The binder covers a mostly helical surface of a ketopantoate reductase family protein from Actinomycetes, where hydrophobic side chains lie among charged ones.

Target sequence: MGPNQRHCSSVQTSCIPHSALANVTQDMWEKWVFMAAGGAVTVLLGGPVGEVVAAADGLGTIEAIIAEACAVAEGAGHPLWAAAVDRIRMTITQPGSPFTTSMYRDFATGRSTEVEPILGALLDEARVHGVDTPLLASAAVRLRVHEAALEMVR

Starting minibinder, 91 residues: MSEIERLFGISPEEFRELIEILSGFDPDWSLSDPEQREAYRRFLEAKGYGEELRERALRFLDRFQELDRAMGPREFIDMLEDYEEWLKANQ

In silico complex, binder last:
């Protein structure tokens, strides 16, 4: 884990007043964006991050998915700090990385996924704020089709 | 009973007290920082808070992390926003 990314240095003009509630809220948005982007990348594009990065157009598609999720947070009034975006990018664009999310692993092993609290809720935010999220929506649709297939077997 | 009382097991007034203490901590703190609990403990000692209050403040921080793991992100954010409105109404 790198240094705390909220650090207000003497050269930055974006230092905001801090309260513990505002800090927790910002942490939750950053975590939500990470879970949604990483989950969407691995589920929609079908593999660990390193395999996606190695595929032609894979890296650019990952960047587009990150941009969608960040745009939702911004539209909701909670733009991620550049350092948080950089950490997310580093994690899910790293060549050769075996990184997957629990949502991908659940999907890949035939288990029920957390599609609605992670992607569904974020898509609801996107709709409220007029943010276009076709890639996130596509990932959510894939998982919802999976969930429906699981219910048919029960 | 408020969601805060249900989820944290403390009164809204105690929540206010503990959130104010936490708000005085490092402005760059984060729930995702693996060293923050120890840093917070040292901060509480340096401020001279008594042992009982320090224990409550650390459990309070721990509870945020537990809820973060147990709740969906939208639910967690809604809870925080609802409590912030309660604080404004009860200033």
């Amino acid at each position: 884990m790198g240094p705390n990314q909220r650090h207000c240095s003497s050269v930055q003009t974006s230092c905001i007043p801090h309260s513990a509630l505002a800090n927790v809220t910002q942490d939750m948005w950053e975590k939500w964006v990470f879970m949604a982007a990483g989950g969407a990348v691995t589920v929609l594009l079908g593999g660990p991050v390193g395999e996606v990065v190695a595929a032609a157009d894979g890296l650019g598609t990952i960047e587009a998915i990150i941009a969608e999720a960040c745009a939702v947070a911004e539209g909701a009034g909670h733009p991620l700090w550049a350092a948080a975006v950089d950490r997310i990018r580093m994690t899910i664009t790293q060549p050769g990385s075996p990184f997957t999310t629990s949502m991908y692993r659940d999907f890949a092993t035939g288990r029920s996924t957390e599609v609605e609290p992670i992607l569904g809720a974020l898509l609801d935010e996107a709709r409220v704020h007029g943010v276009d999220t076709p890639l996130l929506a596509s990932a959510a649709v894939r998982l919802r089709v999976h969930e429906a297939a699981l219910e048919m077997v029960r | 009973m408020s969601e805060i009382e249900r989820l944290f097991g403390i009164s809204p007034e105690e929540f206010r007290e503990l959130i104010e203490i936490l708000s005085g901590f490092d402005p760059d703190w984060s729930l995702s920082d693996p060293e923050q609990r120890e840093a917070y403990r040292r901060f509480l000692e340096a401020k001279g808070y008594g042992e009982e209050l320090r224990e409550r403040a650390l459990r309070f921080l721990d509870r945020f992390q537990e809820l973060d793991r147990a709740m969906g992100p939208r639910e967690f954010i809604d809870m925080l926003e609802d409590y912030e409105e309660w604080l404004k109404a009860n200033q």

At the outset, binder helices 2, 4 and 5 and the loop after helix 2 meet the target, chiefly along its A20 to M35 stretch. All structures are modelled, and each outcome comes from comparing predicted interfaces, not from measurement. Substitutions are always in the binder, and each variant is built on and compared with the running best, initially the starting design.

## Variant 1

Problem: What does L31M do in the loop after helix 2?

Solution: It is expected to make little difference and is not kept. L31 touches target V24 and D27 and hydrogen-bonds to D27 through its backbone, whereas methionine retains only V24. New packing elsewhere, including binder Y83 against target L21, may offset the losses.

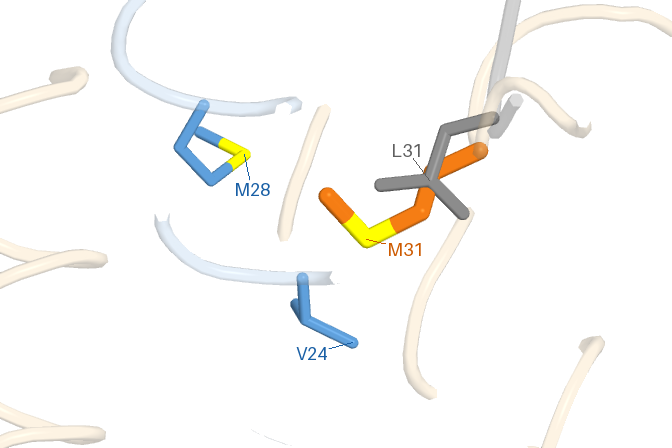
L31M near target V24 and M28, with the old binder laid onto the new pose, the old side chain gray, the new one orange and target residues blue. In every panel, a dashed line is a polar contact in that particular model; the discussion ignores those that don't recur across predictions.

## Variant 2

Problem: How does a larger aromatic ring, F76W, fare in helix 5?

Solution: This substitution is predicted to destabilize the complex, so F76 stays. Phenylalanine rests against target V24 and M28, while tryptophan meets only M28, and binder D68 loses its own contact with that methionine. The larger ring probably fits this patch less well.

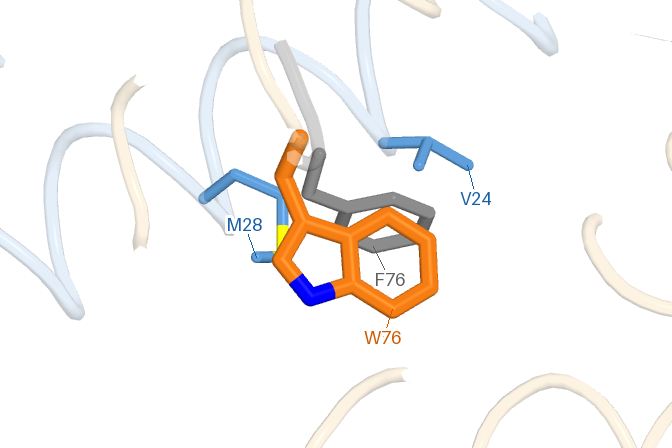
F76W beside target V24 and M28.

## Variant 3

Problem: Does adding a hydroxyl to helix 4 with A57S matter?

Solution: A57S is expected to help and gives the new running best. Neither residue has a steady target contact, but the pose shifts. Binder F64 gains target M28 and binder Y83 gains target L21, while binder L22 and W29 leave target A20. The benefit appears indirect, perhaps arising from how the helices settle.

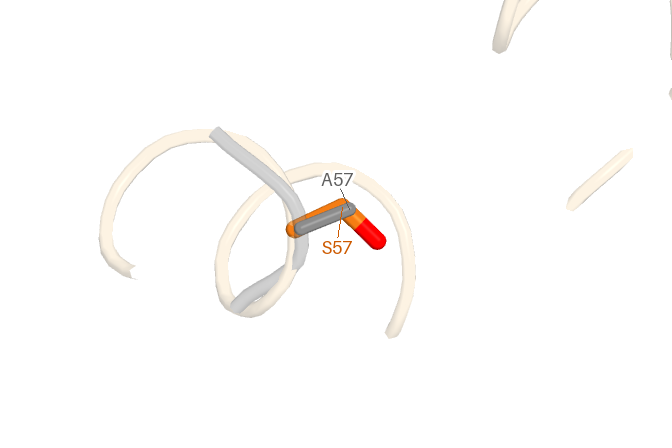
A57S, with the old binder laid onto the new pose and no target residue close enough to draw.

## Variant 4

Problem: What follows from reversing a charge in helix 5 with D78K?

Solution: The reversal is expected to hurt and is dropped. Neither aspartate nor lysine steadily touches the target, so the contacts do not explain the result.

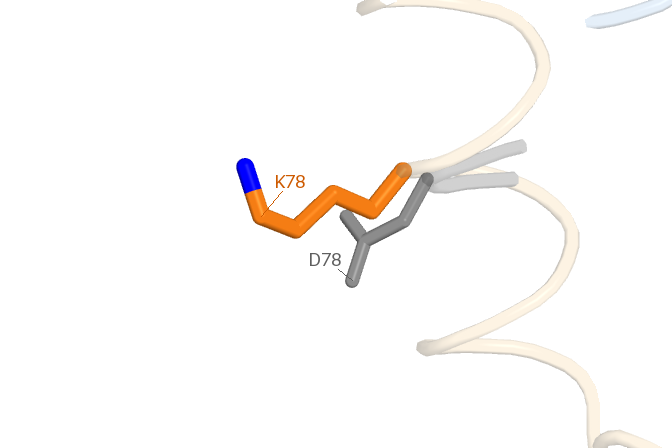
D78K, with no target residue near enough to show.

## Variant 5

Problem: D28E lengthens an acidic side chain in the loop. What is the effect?

Solution: Predicted stability is about the same, and D28 remains. Both acids merely graze target R87, so the added length offers no evident advantage in this pose.

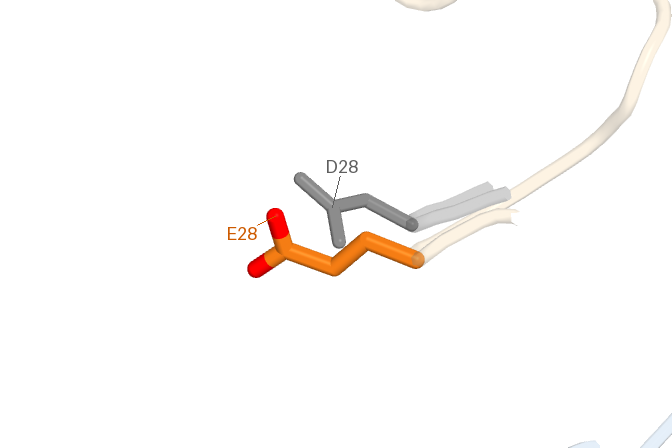
D28E, with no target residue within drawing range.

## Variant 6

Problem: Does exchanging one basic residue for another, K88R, matter late in helix 5?

Solution: It is expected neither to help nor to hurt, and is left behind. Lysine brushes target H18, while arginine lies against target I16. This peripheral contact seems to add little.

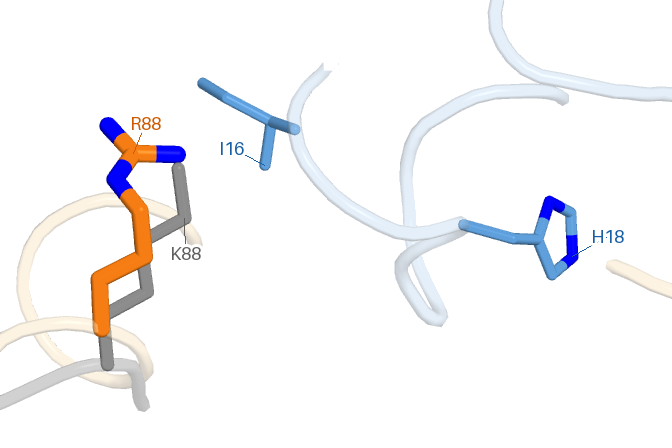
K88R with target I16 and H18.

## Variant 7

Problem: What happens when D68E lengthens an acid in helix 4?

Solution: D68E is predicted to stabilize the complex greatly, and it joins A57S in the running best. Both acids pack against target K31 and form a salt bridge with it, but the pose changes. Binder D26 now pairs with target R87, and binder W29 reaches target D27 and M28, although binder P73 and L80 give up some packing. The longer side chain plausibly holds K31 while letting the loop settle more favorably.

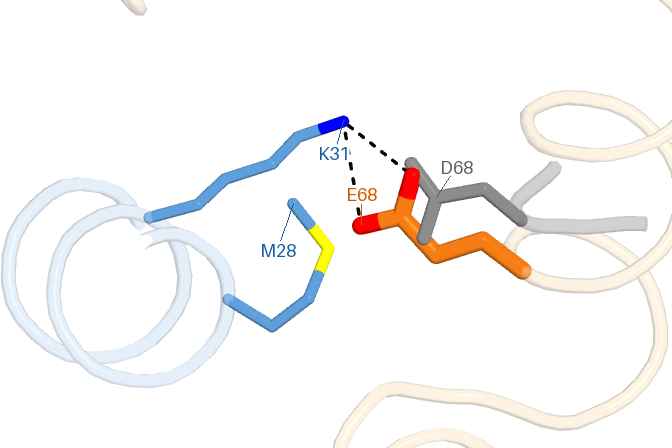
D68E beside target M28 and K31.

## Variant 8

Problem: I77L moves a side-chain branch in helix 5. How does the complex respond?

Solution: Strong destabilization is predicted, so I77 is retained. Leucine keeps isoleucine's contacts with target M28, W29 and W32 and even adds T25. However, the binder shifts, separating its I19 from target V24 and its D26 from target R87. Isoleucine's shape may position the rest of the interface.

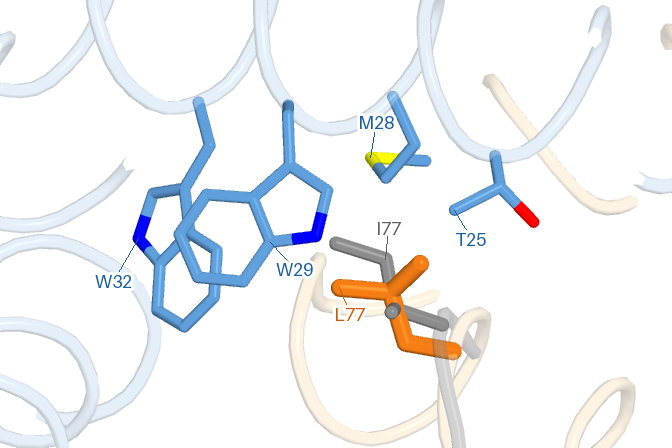
I77L among target T25, M28, W29 and W32.

## Variant 9

Problem: What comes of trading the loop's aromatic ring for a flexible cation with W29K?

Solution: The trade is expected to hurt badly and is rejected. Binder W29 spreads across target D27, M28, E30, K31 and F34 and hydrogen-bonds to E30. Lysine only skims D27, and the shifted pose loses the salt bridge to target R87. A slender chain apparently cannot replace the broad indole surface.

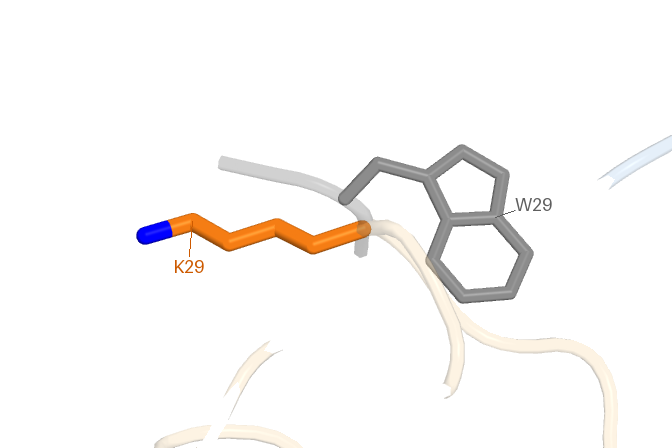
W29K, with the old binder overlaid on the new pose and no target residue close enough to draw.

## Variant 10

Problem: How does a polar amide, introduced by L80Q, suit helix 5?

Solution: L80Q is predicted to destabilize the complex severely, and leucine stays. L80 sits against target L21 and T25, whereas glutamine makes only glancing contact with these and V24. The pose also moves, breaking the link between binder D26 and target R87. This patch likely prefers a nonpolar partner.

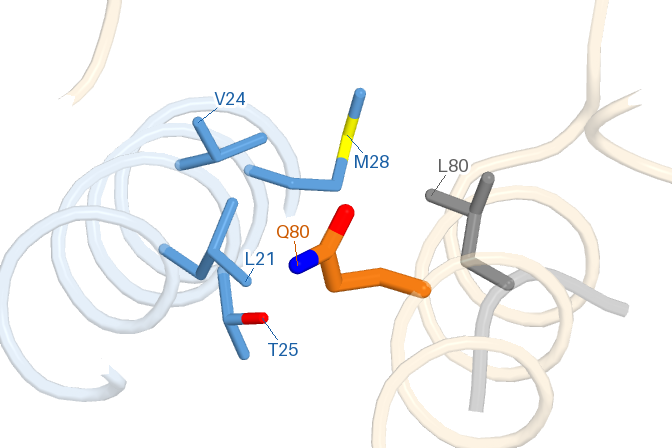
L80Q with target L21, V24, T25 and M28.

## Variant 11

Problem: What does removing a loop charge with D28S do?

Solution: It is expected to hurt greatly and is discarded. D28 has no steady target contact in the running best, and serine scarcely reaches target R87. Yet the pose shifts: binder W29 leaves target D27 and M28 for R87 and I88, and binder D26 loses its salt bridge. Aspartate may support the loop's arrangement.

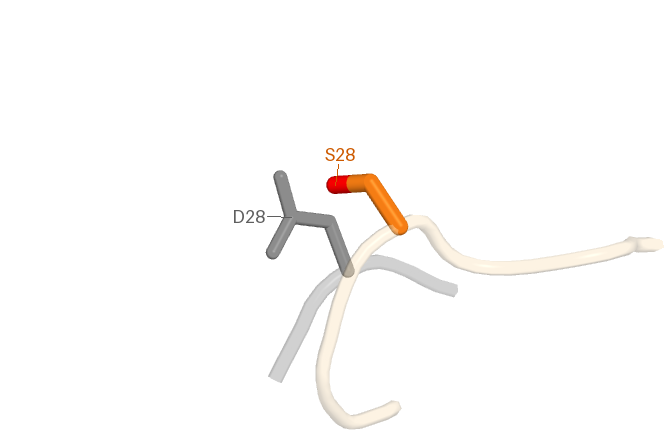
D28S, with the old binder superimposed on the new pose and no target residue near enough to show.

## Variant 12

Problem: R16L makes a helix 2 position hydrophobic. Does that change anything?

Solution: The predicted effect is neutral, so R16 remains. Arginine has no lasting target contact, and leucine gains one with target P17. That extra packing at the rim seems to count for little.

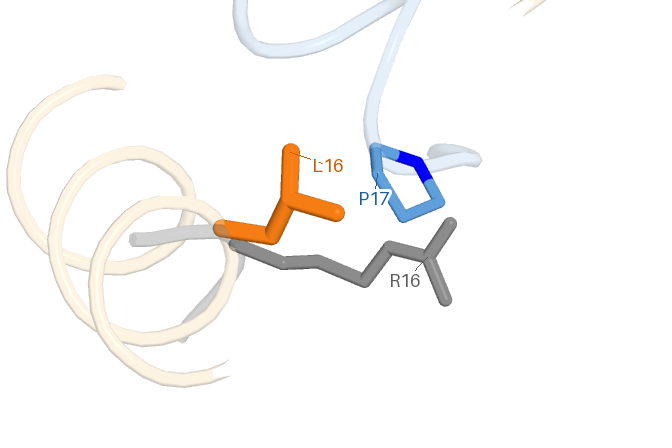
R16L beside target P17.

## Variant 13

Problem: What if E68H replaces the helix 4 acid with an imidazole ring?

Solution: Little change in stability is predicted, and E68 is kept. Histidine loses the salt bridge to target K31 but still lies against it, and also reaches target M35. The added packing may compensate. Since aspartate makes the bridge yet fares much worse than glutamate, reach and fit seem more important here than charge alone.

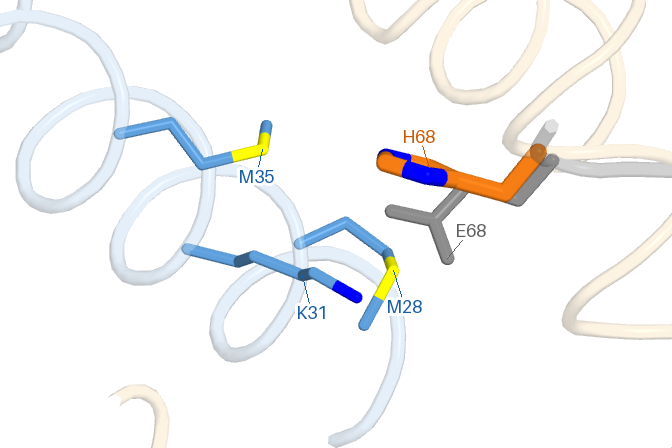
E68H with target M28, K31 and M35.

## Variant 14

Problem: How does R69N, which removes a positive charge from helix 4, fare?

Solution: It is expected to leave stability much as it is, and is not adopted. Neither side chain steadily engages the target, consistent with a position outside the interface.

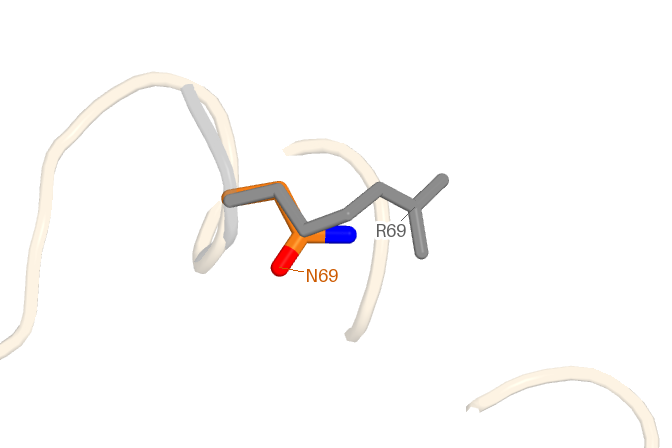
R69N, with no target residue close enough to appear.

## Variant 15

Problem: What is the result of replacing a helix 5 proline through P73L?

Solution: The complex is predicted to be strongly destabilized, so proline stays. P73 meets target W32 and P117. Leucine keeps W32 but exchanges P117 for K31 and M35, and new contacts elsewhere, including a salt bridge from binder R74 to target D124, do not rescue it. Proline's compact ring or its backbone constraint may be what matters.

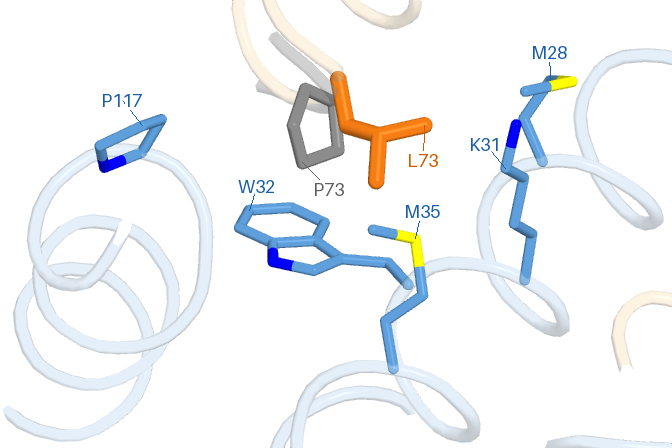
P73L among target M28, K31, W32, M35 and P117.

## Variant 16

Problem: E20L swaps an acid for a hydrophobic residue in helix 2. What follows?

Solution: This swap is expected to hurt considerably and is dropped. Glutamate rests against target A20, which leucine hardly touches. Binder L80 also loses target L21, and binder E81 loses target T25, suggesting that the disturbance spreads to helix 5.

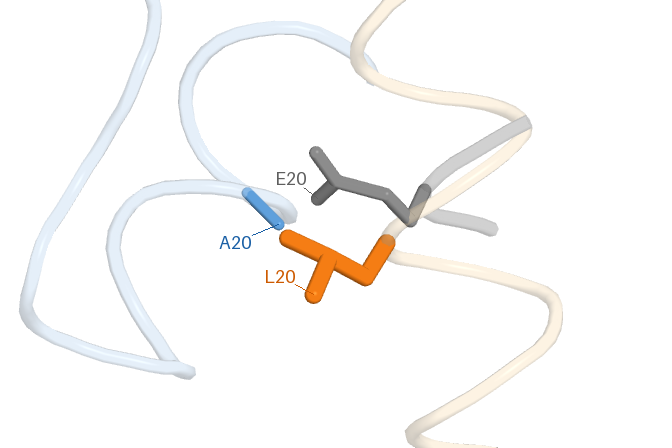
E20L beside target A20.

## Variant 17

Problem: How does the loop substitution D28E behave now that the running best carries D68E?

Solution: This time it is predicted to destabilize the complex sharply, and D28 stays. Unlike aspartate, glutamate makes a backbone hydrogen bond with target R87, but binder W29 loses target D27 and M28, just as with D28S. The loop arrangement that accompanies D68E seems to depend on aspartate, which would explain why a once neutral substitution becomes costly.

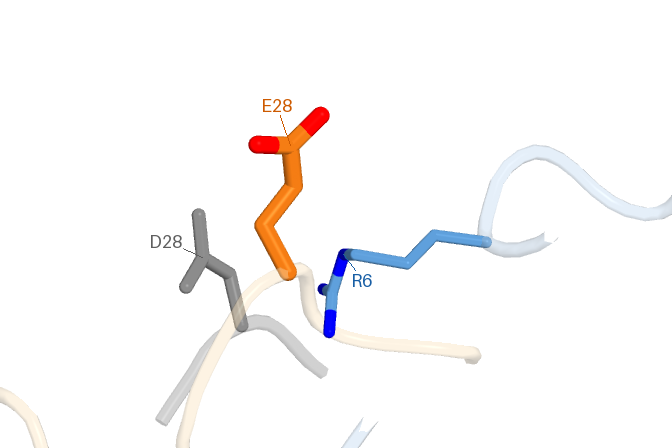
D28E near target R6, with the old binder laid onto the new pose.

## The resulting design

The overall best is A57S+D68E, predicted to form a far more stable complex than the starting design, with a confidently modelled interface.

Final sequence: MSEIERLFGISPEEFRELIEILSGFDPDWSLSDPEQREAYRRFLEAKGYGEELRERSLRFLDRFQELERAMGPREFIDMLEDYEEWLKANQ

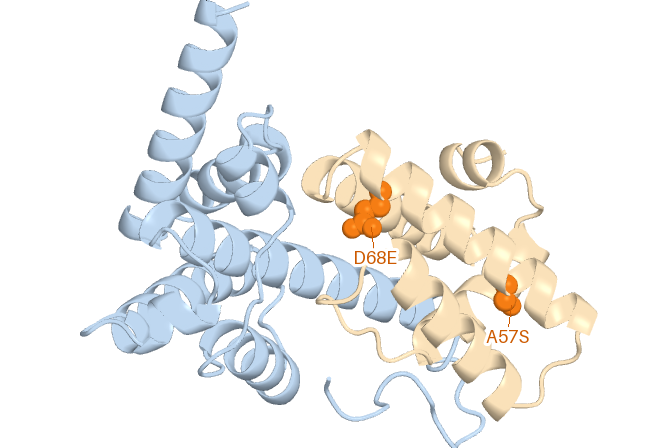
The whole final complex, with the target pale blue, the binder pale orange and the A57S+D68E side chains as orange spheres.

The predictions favor closely fitted nonpolar side chains over the target's L21, V24, M28 and W32. On the binder, that means phenylalanine at 76, isoleucine at 77, leucine at 80 and proline at 73, accompanied by I19 and F64. In the binder's loop, they favor a broad aromatic W29 and a short acidic D28.

Around this core, binder position 68 does best with glutamate or histidine against target K31. Binder E20 is preferred to leucine beside target A20, and binder S57 appears to help indirectly. Binder D26 and R74 form modelled salt bridges with target R87 and E125, respectively, though neither is varied here.

The predictions argue against extra bulk at binder position 76, altered branching at 77, a polar amide at 80, leucine at 73 and lysine at 29 or 78. Added contacts at the rim bring little, and even conservative substitutions are best avoided when they draw binder W29 away from the target helix.